Researcher: The target is D,D-heptose 1,7-bisphosphate phosphatase from Pseudomonadota, and the design is a 70-residue helical minibinder.

The target sequence is: MIHHRAIFLDRDGVLNRPLIQNQKGYAPRTLADFSIYREAPAAIAMLKEAGFIIVVVTNQPDIGHGLVAASDVALMHQQLQAAMPIDGIFVCPHRQDEGCRCRKPRPGMIEEAMRRFAIDTTKSFLIGDRSSDIAAGQVMGCTTVFIDRHYREPLTAVPDWQASSVWEAAEWIMRRLGDVPKSL

The starting binder is: MSKEEVEEILDFFEEIMERYAKEEKSGFPGLIVRFLLRILKRYRRKGDYERAFNIIDAFIAFVERYFLRR

Predicted starting complex, target first:
Amino acid sequence: MIHHRAIFLDRDGVLNRPLIQNQKGYAPRTLADFSIYREAPAAIAMLKEAGFIIVVVTNQPDIGHGLVAASDVALMHQQLQAAMPIDGIFVCPHRQDEGCRCRKPRPGMIEEAMRRFAIDTTKSFLIGDRSSDIAAGQVMGCTTVFIDRHYREPLTAVPDWQASSVWEAAEWIMRRLGDVPKSL
Amino acid sequence: MSKEEVEEILDFFEEIMERYAKEEKSGFPGLIVRFLLRILKRYRRKGDYERAFNIIDAFIAFVERYFLRR
């Protein structure tokens, strides 16, 4: 069986700007508020060119709360896919209190992607901006990159690296492709 | 901007990127530029000029950080 390496990415705060209220990050609820980071298309194109499967895994509890239509989220995702080479987008639409298996830090979306694309998660990376992202990646054995968006929330997981943007995260990942790990 | 003007800009940046990749051939900056150049050529061949200019923007920002730090 052929196993692939993947880049798992959160959406909000990684690929598109979050809405900020009281130093807390929220998902956009309208297309007008959905703004892809200028550097994200090139960063993802570079990672794709390097041979990674590109997988978005996103918690979207506003769907379960009725605060955004699933069809509007799908339109946002069409804009992402038009801008950059994404192989799969996995969405957890559940409210925080529903006890689902997919909401990060639970690994259900990563597990589903692993089966669909034959991914070896131990050779894969996760890029996220919240503790739940880092924890989900670590449970699955991914190398984790944290993007610090300066939210008013503690970081309760220890990422393998910290970056200020998805471009910087991609750069760090590319550097590791050129390095021999035993030199650490 | 006309297609001819776009193609002239793409010619210019491909030439510059090829030169940078050659001069930095064994280093990390050269690796990044070679990846960006391959992507630029692919998007150009497909006529996806918007994505091609995203690659140029990434190249410019990368050069400023790695080669023009002051």

What does the site look like?

Modeller: It is mostly helical. The target's Met46, Trp167, Met174 and several alanines form a nonpolar surface, accompanied by charged Glu49, Glu171 and Arg175, and a helix running into a loop from Gln81 to Pro85. The binder meets it with helices 2 and 3. Every structure and outcome here is computed rather than measured.

Researcher: How would binding shift if the binder took on Gly27Thr?

Modeller: It would probably strengthen, so Thr27 is carried forward. Neither residue makes a lasting target contact from this binder loop, and binder Asp57 loses its salt bridge to target Arg38. The contacts don't explain the gain, though threonine may make the loop less flexible.

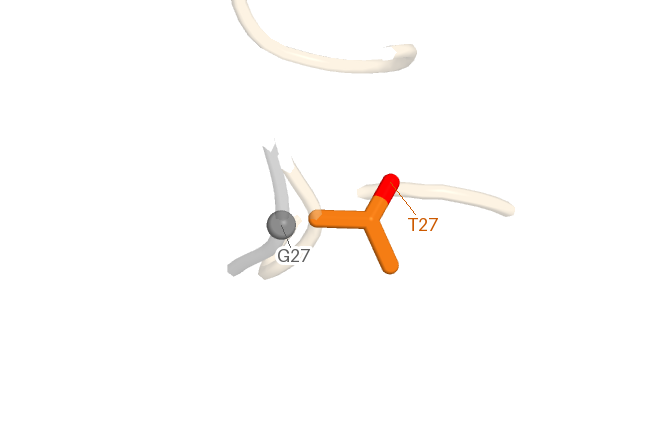
Gly27Thr is shown with the old side chain gray and the new one orange; target residues, blue in close-ups, are too distant to appear. Dashes in these pictures mark polar contacts in a single prediction; only those that persist from model to model count as bonds in the text.

Researcher: Does the binder bind better with Phe28Tyr, Phe35Met and Arg38His?

Modeller: No, it is predicted to bind worse, and these helix 2 substitutions are dropped. Binder Phe28 lies against target Glu171, Met174 and Arg175; tyrosine keeps Arg175 and hydrogen-bonds to Glu171, but leaves Met174, as does binder Ile32. Binder Met35 adds target Met46 to the old contacts, while binder His38 replaces a salt bridge to target Glu49 with a hydrogen bond and packing. Binder Asn54 also reaches target Pro41. Lost nonpolar cover and charge pairing may outweigh the additions.

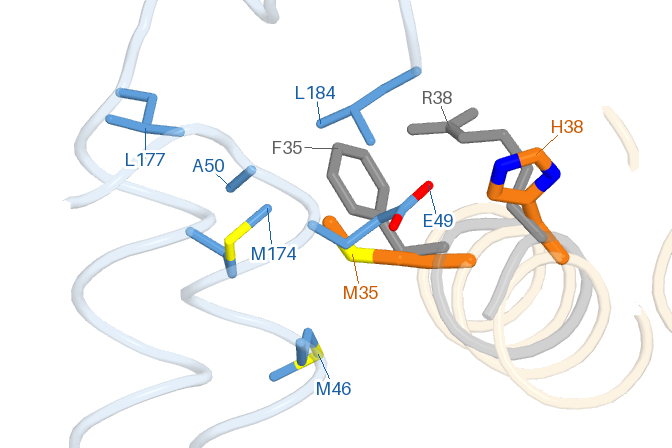
Phe35Met and Arg38His are shown with target residues including Met46, Glu49, Ala50 and Met174.

Researcher: Is the Ile32Ala mutant better, worse or the same as the best design so far?

Modeller: Far worse in the prediction, so isoleucine stays. From helix 2, binder Ile32 nestles among target Met46, Trp167 and Met174. With alanine, the binder cannot be placed reliably, perhaps because a methyl group leaves that hydrophobic space unfilled.

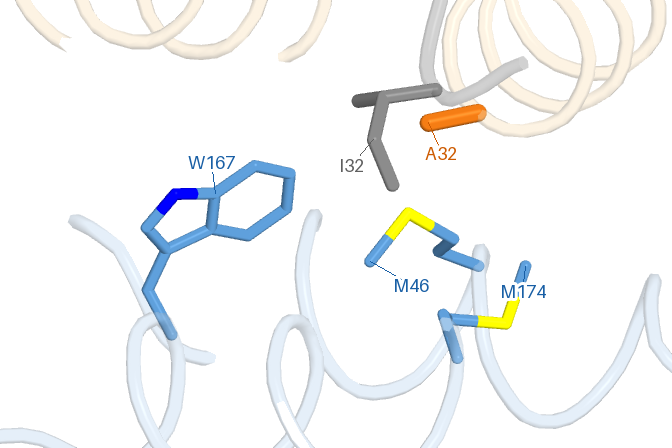
Ile32Ala is shown with target Met46, Trp167 and Met174.

Researcher: Would Leu36Ile, Arg51Tyr and Tyr66Phe make the binder better?

Modeller: Probably not; predicted binding is far worse, and none is kept. Binder Leu36, in helix 2, rests on target Trp167. In helix 3, binder Arg51 hydrogen-bonds to the target backbone at Gln81 and Ala82 and touches Met84, while binder Tyr66 hydrogen-bonds to target Arg175. The mutant has no dependable binding arrangement. Altered branching or lost hydrogen bonds could contribute, but the effects cannot be separated.

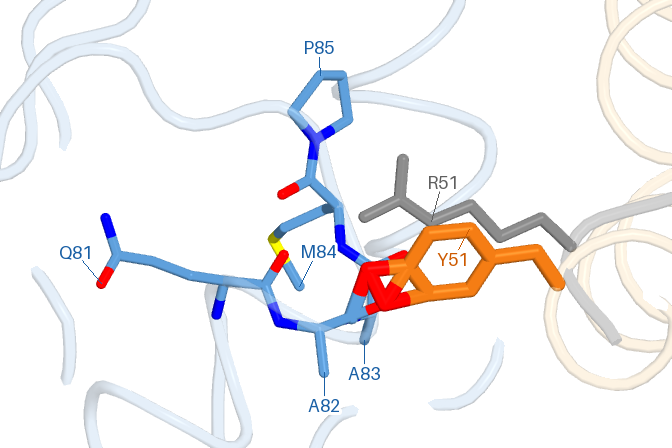
Arg51Tyr is shown with target Gln81 through Pro85.

Researcher: If Phe62Tyr were made, would you call the result a stronger or weaker binder?

Modeller: Neither; it is predicted to be comparable, and phenylalanine stays. Binder Phe62, in helix 3, contacts target Trp167 and Glu171, whereas tyrosine keeps only Trp167. Binder Phe35 gains target Met46, and binder Arg65 loses its salt bridge to target Glu171. The hydroxyl seems to offer no net benefit.

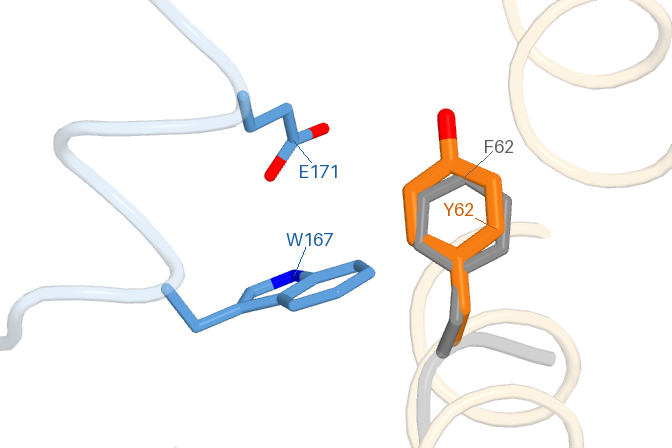
Phe62Tyr is shown with target Trp167 and Glu171.

Researcher: How would binding shift with Arg42Lys, Tyr43Gln and Ile55Tyr?

Modeller: It is expected to weaken, so the mutant is set aside. In helix 2, binder Lys42 preserves the salt bridge to target Glu49, but binder Gln43 gives up tyrosine's contact with target Ala45. In helix 3, binder Tyr55 retains target Ala42 and adds Ala45. Target Met46 loses binder Ile39 and gains binder Phe35, while binder Arg51 trades its hold on target Gln81 and Met84 for packing against Ala83. Redistributing bulk may disturb how the helices sit.

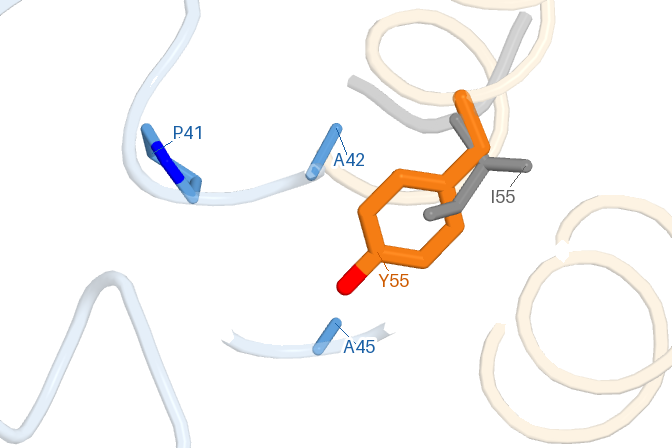
Ile55Tyr is shown with target Pro41, Ala42 and Ala45.

Researcher: Does the binder bind better with Arg51Trp?

Modeller: No, predicted binding is about the same, and arginine stays. Tryptophan loses the backbone hydrogen bond to target Gln81, keeps the one to Ala82, and lies across Ala82, Ala83 and Met84. Its broad ring may repay in packing what it gives up in hydrogen bonding.

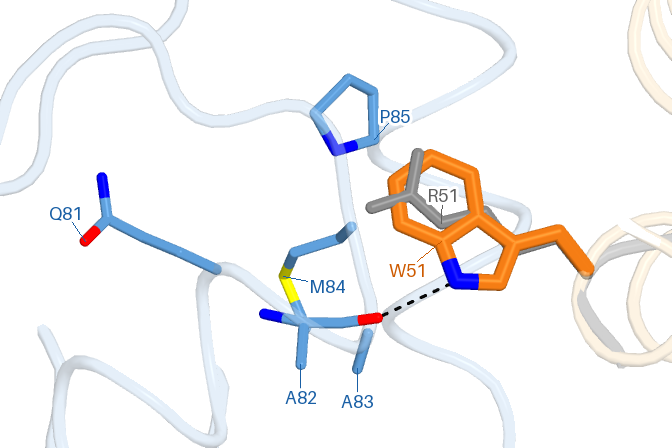
Arg51Trp is shown with target Gln81 through Pro85.

Researcher: Is Leu36Tyr better, worse or the same as the best design so far?

Modeller: Far worse, as modelled, so leucine stays. Where leucine leans on target Trp167, tyrosine hydrogen-bonds to it and presses against target Met46. Binder Ile32 loses contact with that tryptophan, although binder Arg65 gains it. A larger, polar-tipped side chain probably disrupts the close nonpolar fit, and a new hydrogen bond need not compensate.

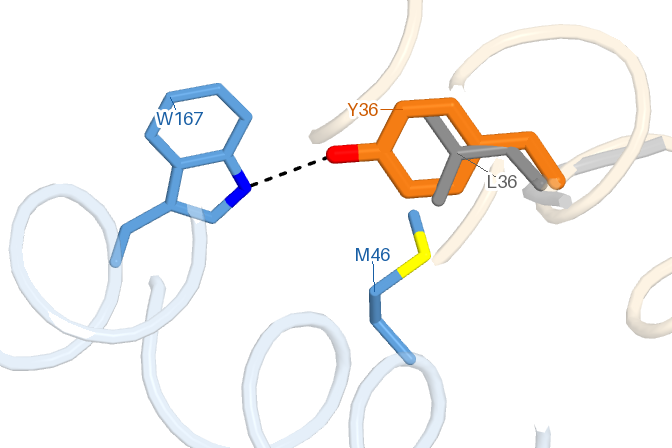
Leu36Tyr is shown with target Met46 and Trp167.

Researcher: Would Phe28Met, Arg51Pro and Phe62Arg improve the binder?

Modeller: Probably not; the prediction is far worse, and all are discarded. No trustworthy placement emerges, so the new contacts are unknown. The substitutions remove the binder's rings beside target Met174 and Trp167, along with the arginine that bonds to the target backbone. Proline could also distort helix 3, but no single cause is isolated.

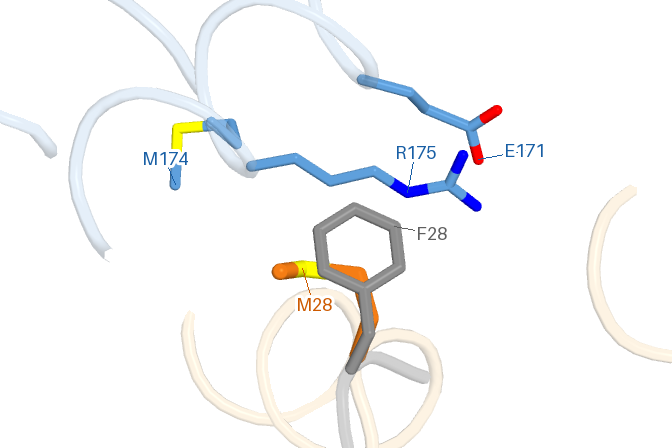
Phe28Met is shown with target Glu171, Met174 and Arg175.

Researcher: Would Glu50Gln give a stronger or weaker binder?

Modeller: Stronger, by prediction, and it joins Thr27 in the best design so far. Neither side chain steadily touches the target from this helix 3 position, though binder Asn54 now meets target Pro41. Removing a negative charge may improve the electrostatics within the binder or toward the target; no direct contact accounts for it.

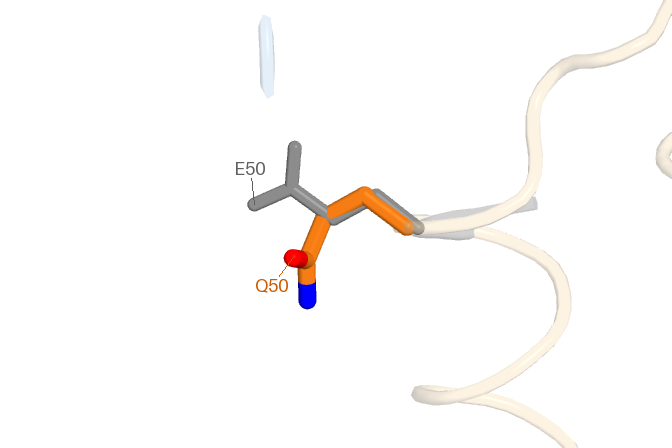
Glu50Gln is shown with no target residue near enough to draw.

Researcher: How would binding shift if this updated design took on Phe62Tyr?

Modeller: It is not expected to shift, so phenylalanine remains. Here the binder's ring moves its contact from target Glu171 to Trp167, and binder Phe35 picks up target Met46. That looks like an even exchange.

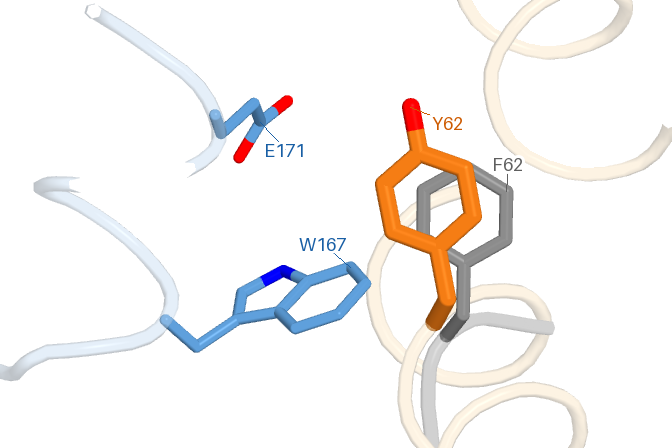
Phe62Tyr is shown beside target Trp167 and Glu171.

Researcher: Does the binder bind better with Leu31Phe, Asp57Ala and Tyr66Glu?

Modeller: Yes, it is predicted to, and all are carried forward. In helix 2, binder Leu31 has no persistent target contact, whereas phenylalanine reaches target Met174. In helix 3, binder position 57 has none before or after. Binder Glu66 loses tyrosine's hydrogen bond to target Arg175 and sits near the like-charged target Glu171, and binder Asn54 slips from target Pro41. Extra aromatic packing on methionine could outweigh those apparent costs, but the gain belongs to the combination.

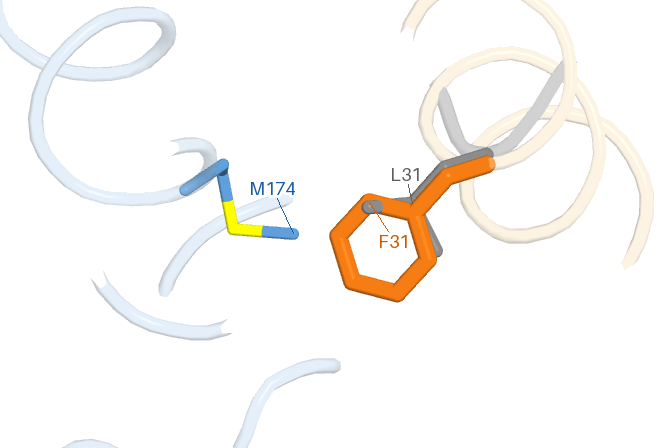
Leu31Phe is shown with target Met174.

Researcher: Is Asn54Ala better, worse or the same as the best design so far?

Modeller: About the same in the prediction, so it is not adopted. Either residue only grazes target Pro41 and Ala42 from helix 3, and binder Arg51 adds packing against target Ala83. The asparagine's amide appears to contribute little.

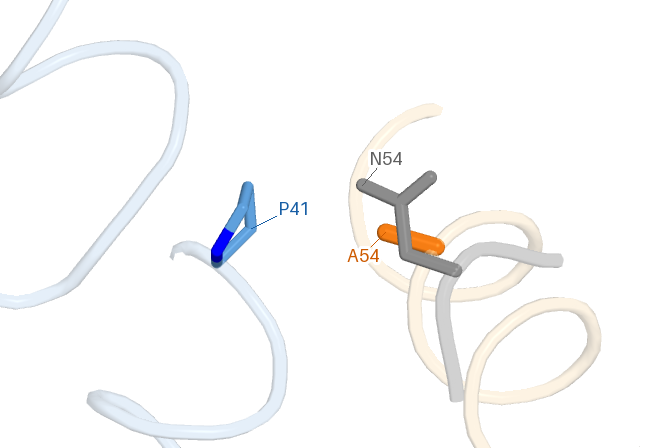
Asn54Ala is shown with target Pro41.

Researcher: Would Phe13Ala, Phe62Tyr and Glu64Ala make the binder better?

Modeller: Probably not; computed binding looks unchanged, and none is retained. Binder positions 13, in helix 1, and 64, in helix 3, form no stable target contacts either way. Binder Tyr62 touches target Trp167 and Glu171 just as phenylalanine does, which fits the similar outcome.

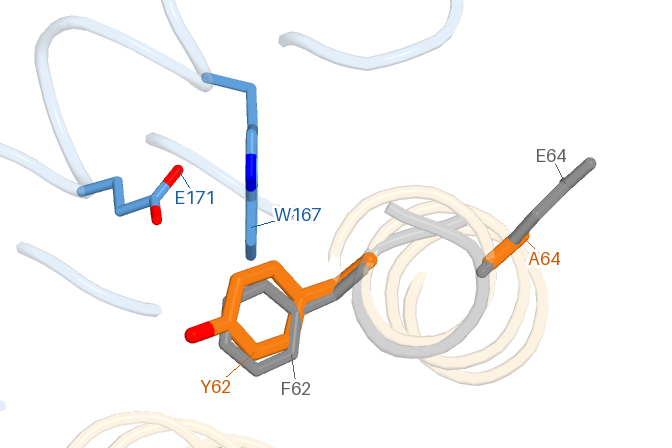
Phe62Tyr and Glu64Ala are shown with target Trp167 and Glu171.

Researcher: With Phe53Leu, Asn54Ala and Arg65Glu, would you call the binder stronger or weaker?

Modeller: Neither; it is modelled as comparable, and these helix 3 substitutions are left out. Binder position 53 stays off the interface, and 54 still skims target Pro41 and Ala42. Binder Glu65 loses arginine's faint touch on target Trp167. Binder Ala58 also leaves that tryptophan, while binder Arg51 settles against target Ala83. These contacts seem peripheral, or their changes cancel.

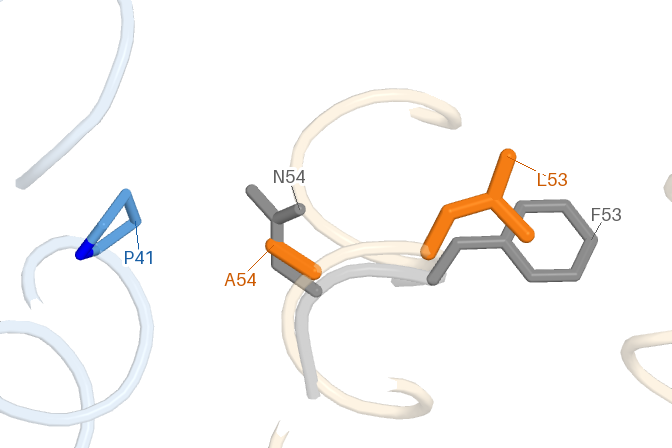
Asn54Ala and Phe53Leu are shown with target Pro41.

Researcher: How would binding shift with Phe62Tyr alone on the best design so far?

Modeller: Predicted binding would hardly move, so phenylalanine is kept. Tyrosine holds target Trp167 but releases Glu171. Binder Phe31 gains target Val180, and binder Ala58 loses target Trp167. Either aromatic ring appears to serve here.

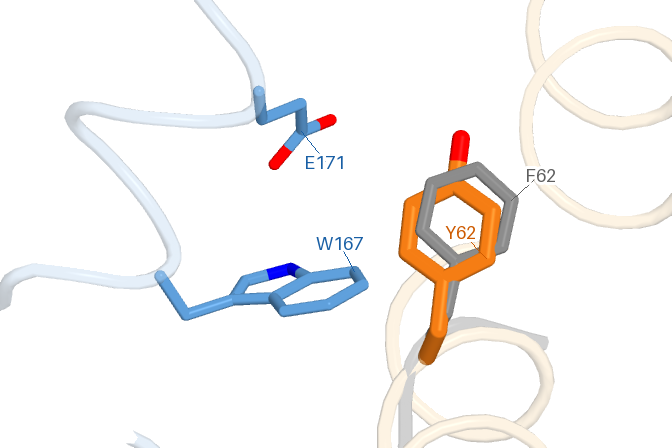
Phe62Tyr is shown next to target Trp167 and Glu171.

Researcher: Which design is best overall?

Modeller: The one carrying Gly27Thr, Leu31Phe, Glu50Gln, Asp57Ala and Tyr66Glu. It is predicted to bind far better than the start, with a confidently modelled interface.

Its sequence is: MSKEEVEEILDFFEEIMERYAKEEKSTFPGFIVRFLLRILKRYRRKGDYQRAFNIIAAFIAFVEREFLRR

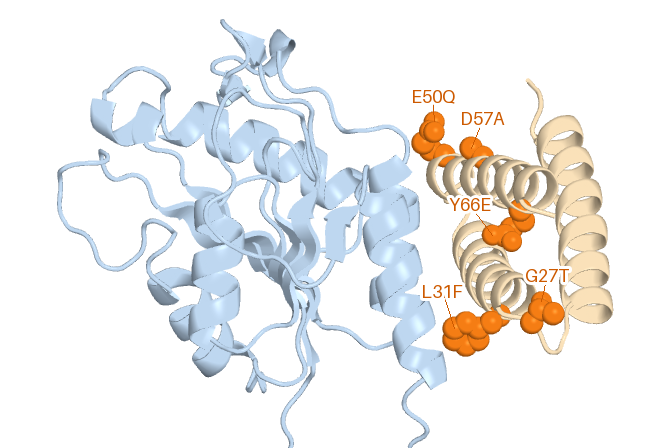
The final complex is shown with the target pale blue, the binder pale orange and the side chains that differ from the start as orange spheres.

Researcher: What does this target want from a binder?

Modeller: The predictions favor a closely fitted hydrophobic face on helix 2, covering target Met46, Trp167 and Met174. The clearest evidence is for the binder's aliphatic Ile32 and Leu36. Around them, binder Phe28, Phe31 and Phe35 gather on target Met174, binder Ile39 and Tyr43 cover target Ala45, and binder Arg38 and Arg42 pair with target Glu49, though their individual contributions are not isolated.

On helix 3, binder position 51 accepts arginine or tryptophan, both able to donate a hydrogen bond to the target backbone, and position 62 accepts phenylalanine or tyrosine. Binder Ile55 supplies a compact contact with target Ala42. Away from direct contact, the predictions prefer binder Thr27 and Gln50.

They disfavor shrinking binder position 32 to alanine or putting tyrosine at 36, and, less specifically, combinations that strip aromatic packing, salt bridges or backbone hydrogen bonds. Binder Glu66 and Arg69 remain near like charges, target Glu171 and Arg175 respectively, so those pairings look tolerated rather than worth copying.